# Fitting a nanobody to a Burkholderiales N-acetyltransferase

How does a binder grip a helix that offers little to hold? This site on a Burkholderiales N-acetyltransferase presents alanines and a glycine between charged side chains, with a strand and a loop alongside. The binder, a nanobody, must cover nonpolar surface while accommodating charges and exposed backbone. All structures and outcomes here come from prediction, and no binding has been measured.

Target: MEVTDNPQRQQFELRLDGQVAAIAQYRLQGDTIYFTHTEVQPGHEGQGLGSKIAKGALDNVKGRNLQVVAQCEFIAGYIAKHPEYGALLVK

Starting nanobody: DVQLQESGGGLVQAGGSLRLSCAASGSILSFLIKGWWRQAPGKEREFVARISISGNTELADSVKGRFTISIDSAENTLALQMNRLKPEDTAVYYCFAIDEHLYWGQGTQVTVSS

Structure prediction before any mutation:
Amino acid sequence: MEVTDNPQRQQFELRLDGQVAAIAQYRLQGDTIYFTHTEVQPGHEGQGLGSKIAKGALDNVKGRNLQVVAQCEFIAGYIAKHPEYGALLVK
Amino acid sequence: DVQLQESGGGLVQAGGSLRLSCAASGSILSFLIKGWWRQAPGKEREFVARISISGNTELADSVKGRFTISIDSAENTLALQMNRLKPEDTAVYYCFAIDEHLYWGQGTQVTVSS
């Protein structure tokens, strides 16, 4: 399972068996990434994919030294459970 | 800026109950996520519970069935009802809230004696 950035669609994607199973949509402005919507695709619910896409997206953002604005509950909820990512939130 | 202030901590016997409250300087309802963390001496902070702007809740496995998170909109407070307390629940409890920023309270001590 791999989380990859798709800048043409402005979203992170998690693929399962070659198919996109979860996405984390964003808008990038300068050094700030705004996470706007996260979803697990139909038929893939109940497998922890929301947590996996959130982790993969935030790890990618951390490696790029971007600041985060969490505009969706998935990303904000993940940060609530993993406060080590709180340092990424815009001050 | 947003300020969070916890209250309701104290000393309680094992098996007892305690209710924590968190007052916010702004509207508690407006945060995407708000909740509670705790930190016992010598341990890392541990997630306890959260409630989202849409009303969805999540509790840590260690407290499910014993703790309840809620919002009192009339009092503009976030609450944590803690039942069947165990010595392992002894910690400083912190209120947190997330919108575009992460806010923490100063913490309130909960001590559960055997």

Numbering is sequential along each chain. Each variant is built on and compared with the reference, the best design so far. Changes are always in the binder.

## 1. S52N

S52, in CDR2, hydrogen-bonds to target E73. The predicted effect of asparagine is neutral, so the starting design remains the reference. N52 only rests against E73, and binder S54 also loses a hydrogen bond to it, suggesting that these bonds are not all essential.

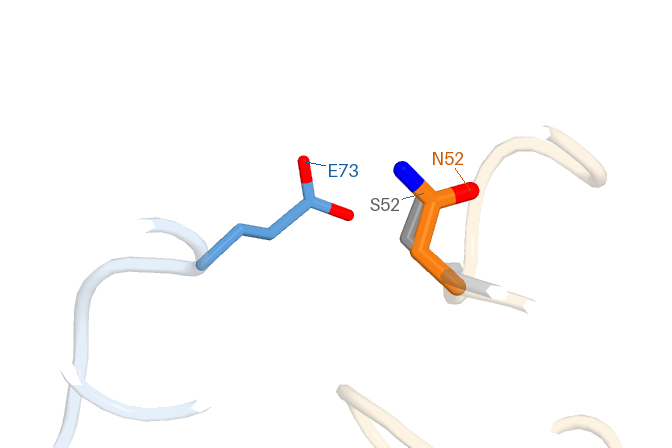
S52N beside target E73, with the old side chain gray, the new one orange and the target blue. Only one of the repeated predictions is pictured each time, with dashes for its possible hydrogen bonds; the description keeps to bonds found in a majority of the models.

## 2. S54L/F96Y

S54 hydrogen-bonds to target E73 through side chain and backbone, while F96, in CDR3, lies against target A80. The calculation disfavors the pair and finds no reliable pose. Leucine removes a hydroxyl and tyrosine adds one beside a nonpolar contact; either could be responsible.

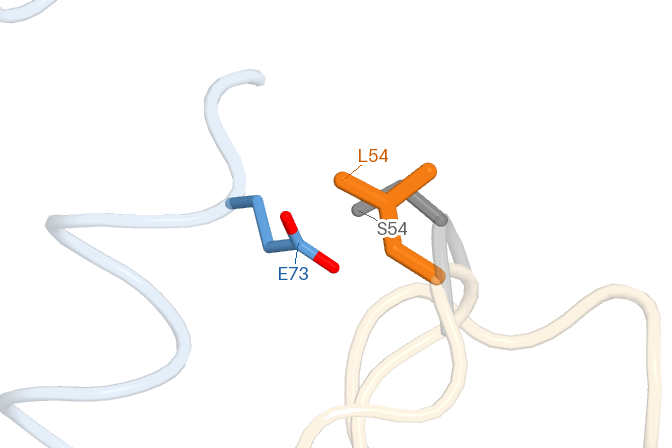
S54L and target E73.

## 3. S52G/S54D

Both serines donate hydrogen bonds to target E73. Replacing them leaves the prediction about level, and the reference stands. G52 hardly reaches E73, and D54 puts a like charge nearby. A new contact between binder I33 and E73 may offset these drawbacks.

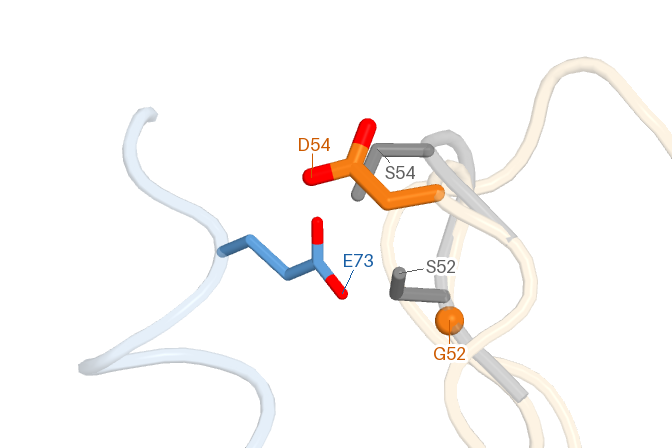
S52G and S54D near target E73.

## 4. E100L

E100, in CDR3, rests against target V69. The predicted effect is strongly positive, and this variant becomes the reference. L100 sits against target V90, and binder L102 gains contact with target P83. Leucine probably suits these valines because it covers nonpolar surface without the cost of stripping water from a charge.

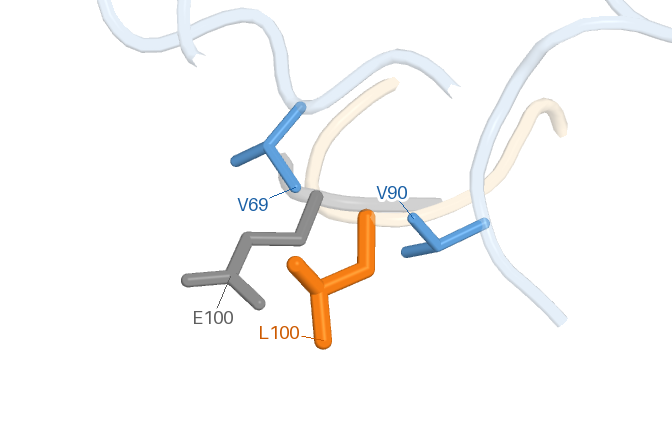
E100L with target V69 and V90.

## 5. I33L/L100V

I33, in CDR1, covers target A76, G77 and A80, and L100 touches V90. This combination is strongly disfavored by the calculation. V100 still meets V90, but L33 keeps only A76. Despite gains elsewhere, binder R50 loses target G77 and binder I53 loses E73. Altered branching at 33 may disturb the fit, though the shorter residue at 100 could also contribute.

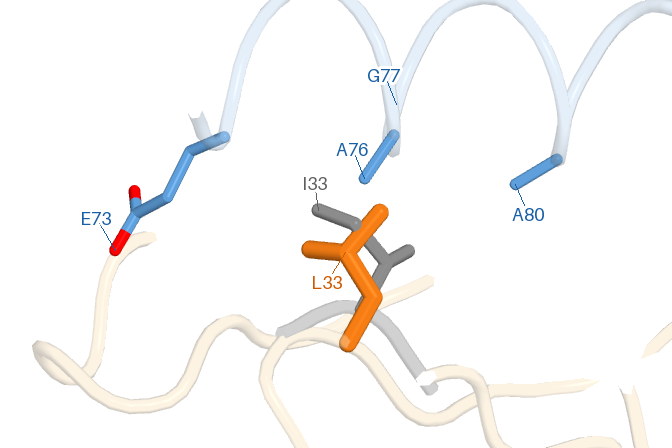
I33L with target E73, A76, G77 and A80.

## 6. L32V/I53R

L32, in CDR1, touches target Q71 and A76; I53, in CDR2, touches E73. Together the changes have a positive predicted effect and enter the reference. V32 contacts E73 and A76, R53 bonds to E73 through its backbone, and L100 now also reaches target V69. The binder may sit more snugly, but neither change can be credited alone, and no salt bridge from R53 appears.

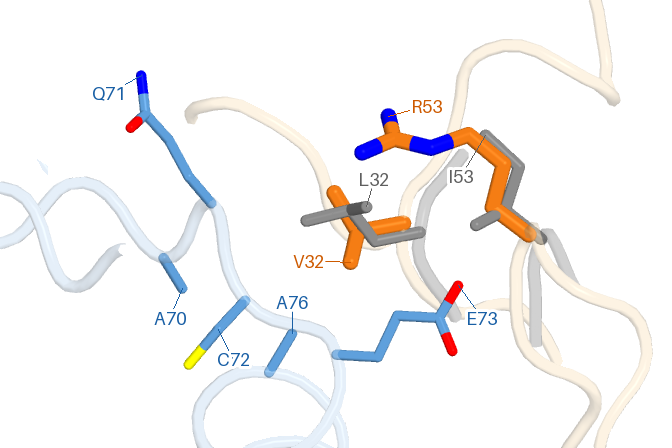
L32V and I53R near target Q71, E73 and A76.

## 7. V32M/F96R

V32 lies against target E73 and A76, and F96 against A80. The predicted effect is sharply negative, with no dependable placement of the binder. Arginine may bury a charge against alanine, or the longer methionine may crowd the helix.

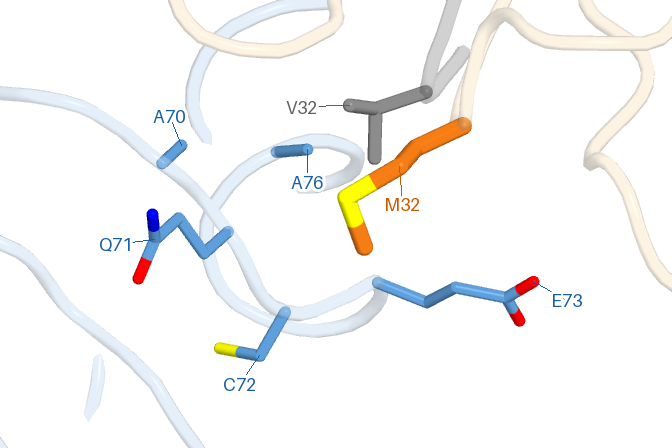
V32M near target Q71, E73 and A76.

## 8. R50K/S54F

R50, in CDR2, touches target G77 and hydrogen-bonds to its backbone, while S54 bonds to E73. The calculation has no clear preference, so the reference stays. K50 contacts target G77 and K81 without the hydrogen bond, and F54 only grazes E73. Binder N56 now bonds to E73, perhaps standing in for the serine.

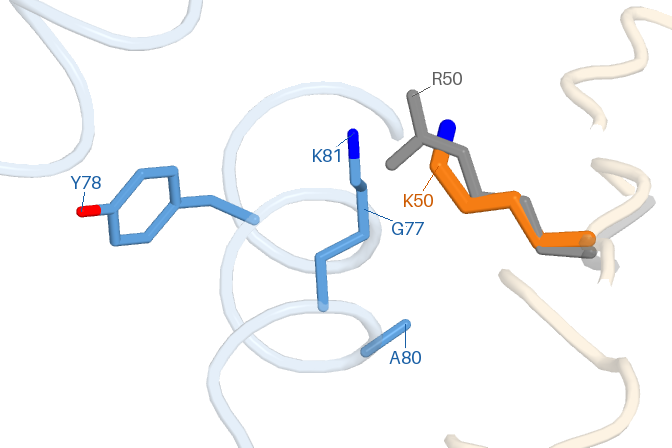
R50K with target G77, Y78, A80 and K81.

## 9. L100E

L100 spans target V69 and V90. Restoring glutamate is disfavored by the calculation. E100 touches only V90, and its carboxylate is presumably a poor match for valine. This single change supports the reading of variant 4.

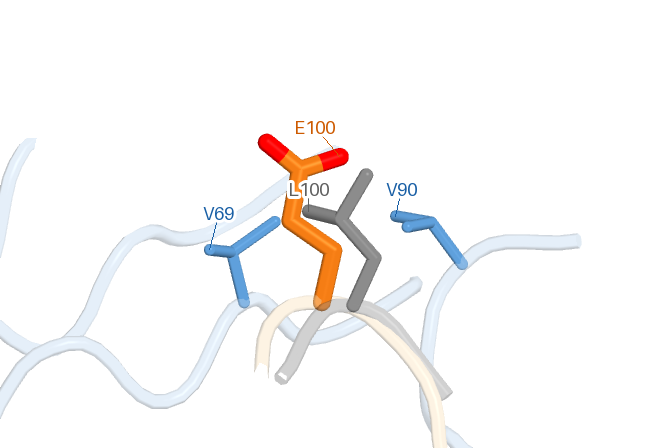
L100E with target V69 and V90.

## 10. S52T/L100R

S52 touches and hydrogen-bonds to target E73, and L100 covers V69 and V90. Here the predicted effect is negative. T52 preserves the serine's interactions, whereas R100 loses V69 and binder R50 leaves G77. Another charge beside the valines is the likelier cause, though threonine is not tested alone.

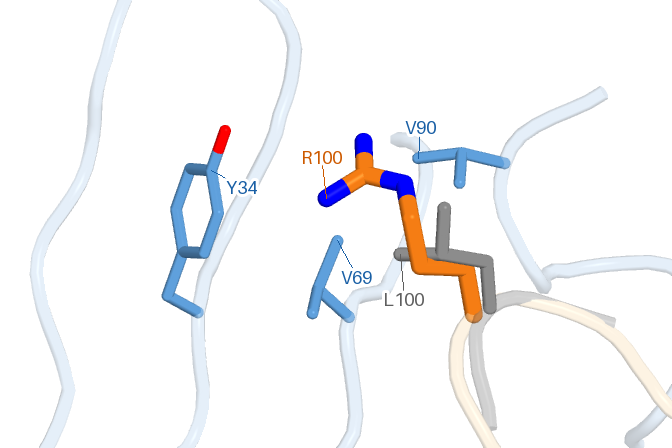
L100R with target Y34, V69 and V90.

## 11. S54N/F96Y

S54 bonds to target E73, and F96 covers A80. The calculation strongly disfavors this variant and cannot place it with confidence. It shares tyrosine with variant 2, which casts suspicion on Y96, but both also alter position 54.

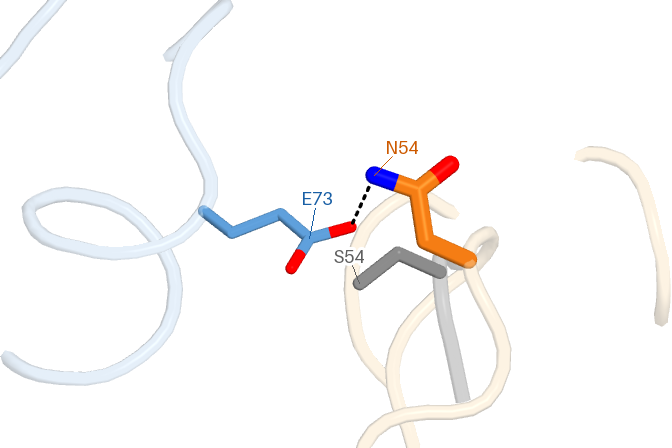
S54N and target E73.

## 12. I33V/H101G

I33 rests on target A76 and G77. H101, in CDR3, touches target V90 and K91 and bonds to the V90 backbone. The pair is favored by the calculation and joins the reference. V33 keeps both helix contacts, while G101 only brushes L89 and K91. Binder L100 now touches K91 and forms backbone-to-backbone hydrogen bonds with V90 and K91. Glycine's flexibility plausibly lets the chains align, although valine may share the credit.

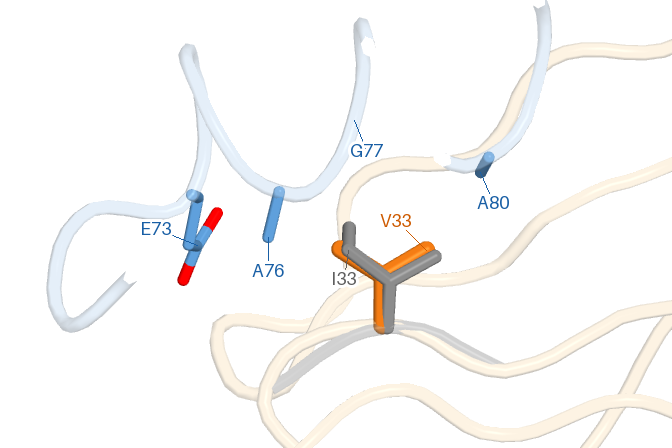
I33V with target E73, A76, G77 and A80.

## 13. V33I/R50G

V33 contacts target A76 and G77, and R50 bonds to the G77 backbone. The predicted effect is negligible, and neither change is kept. I33 makes the same contacts as valine, G50 makes no lasting ones, and binder W104 reaches target P83. The arginine appears dispensable.

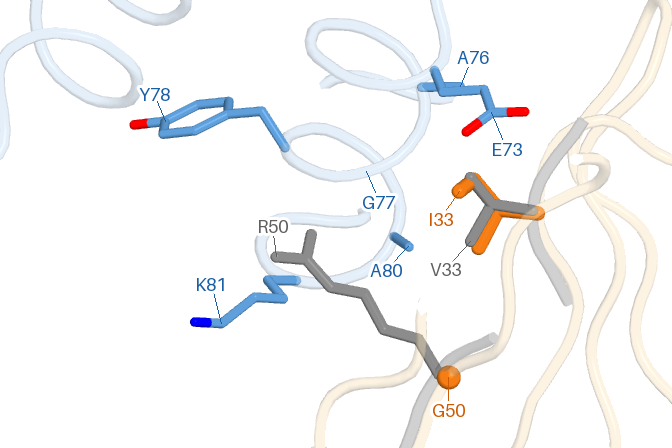
V33I and R50G near target A76, G77 and K81.

## 14. S54V/F96Y

The starting contacts are again S54 with target E73 and F96 with A80. A large negative effect is predicted. Y96 still meets A80, and V54 scarcely touches E73, which gains a bond from binder N56. Binder E58 loses packing against target K81, and L102 against G86. Since variants 3 and 8 tolerate replacing S54, the tyrosine hydroxyl is the stronger suspect, perhaps by disturbing the fit over the helix.

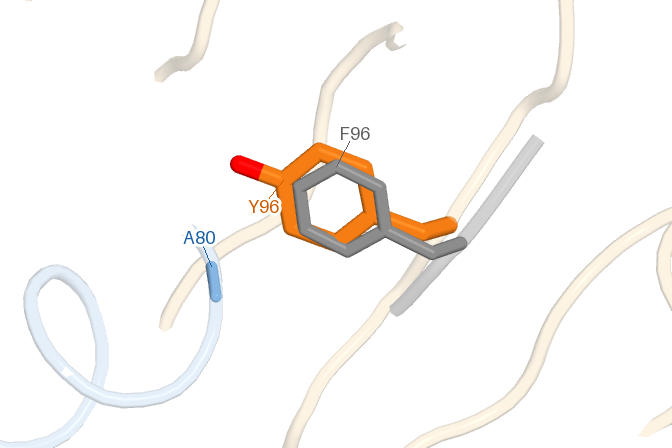
F96Y and target A80.

## 15. R50S

R50 lies against target G77 and bonds to its backbone. The calculation is essentially indifferent to serine, and the reference is unchanged. S50 has no persistent target contact, while W104 again reaches P83. Made alone, this change is the clearest sign that the arginine's bond is optional.

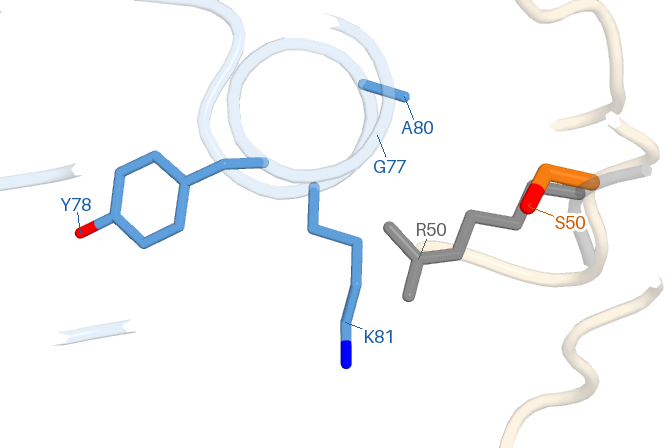
R50S with target G77, Y78, A80 and K81.

## 16. S54N/G101D

S54 bonds to target E73, and G101 lightly touches L89 and K91. The predicted effect is strongly negative. N54 retains a hydrogen bond to E73 and D101 forms a salt bridge with K91, but L100 loses its V69 contact and backbone bond to V90, and R50 its bond to G77. Aspartate may pull CDR3 out of alignment. However, asparagine also appears in the disfavored variant 11, so it cannot be excused.

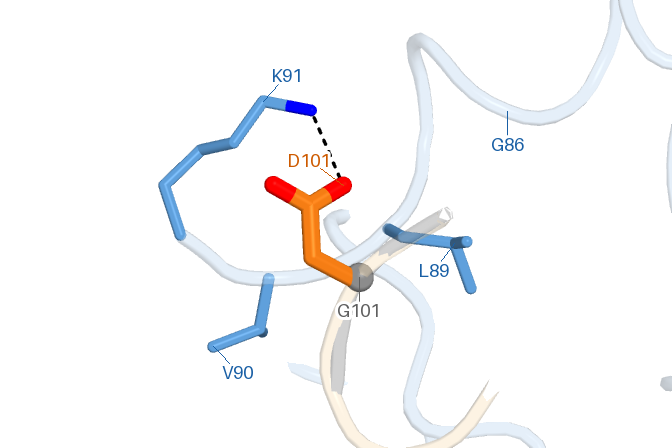
G101D with target G86, L89, V90 and K91.

## What the site asks of a binder

The best design is variant 12, carrying L32V/I33V/I53R/E100L/H101G. The calculation favors it strongly over the start and is confident in its interface.

Final nanobody: DVQLQESGGGLVQAGGSLRLSCAASGSILSFVVKGWWRQAPGKEREFVARISRSGNTELADSVKGRFTISIDSAENTLALQMNRLKPEDTAVYYCFAIDLGLYWGQGTQVTVSS

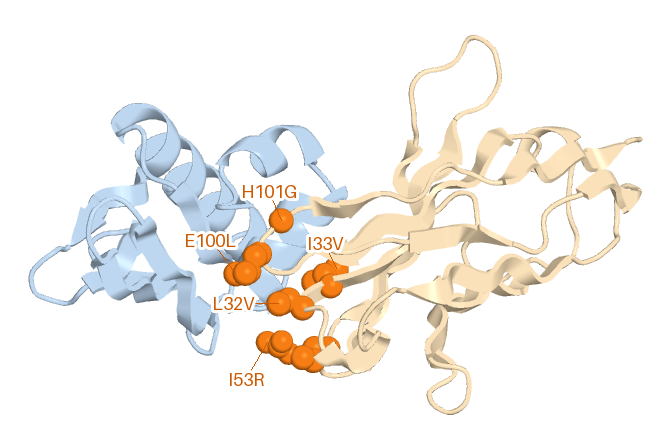
The final complex, with the target pale blue, the binder pale orange and the changed side chains as orange spheres.

The predictions favor nonpolar cover for the helix face at target A76, G77 and A80: valine at binder 32, valine or isoleucine at 33, phenylalanine at 96 and isoleucine at 98. Binder W37, F47 and E58 meet the K81 end of the helix, with E58 forming a salt bridge, though these three and I98 are never varied.

The clearest predicted preference is for leucine at 100, against target V69 and V90. A neighboring glycine at 101 may help it pair with the target backbone. CDR2 is more forgiving: serines at 52 and 54 suit target E73, yet some replacements are tolerated, and position 50 needs no large side chain.

The predictions argue against a charge at 100. Less certainly, because these changes always come in pairs, they also argue against tyrosine or arginine at 96, methionine at 32, leucine at 33, asparagine at 54 and aspartate at 101, even when it gains a salt bridge.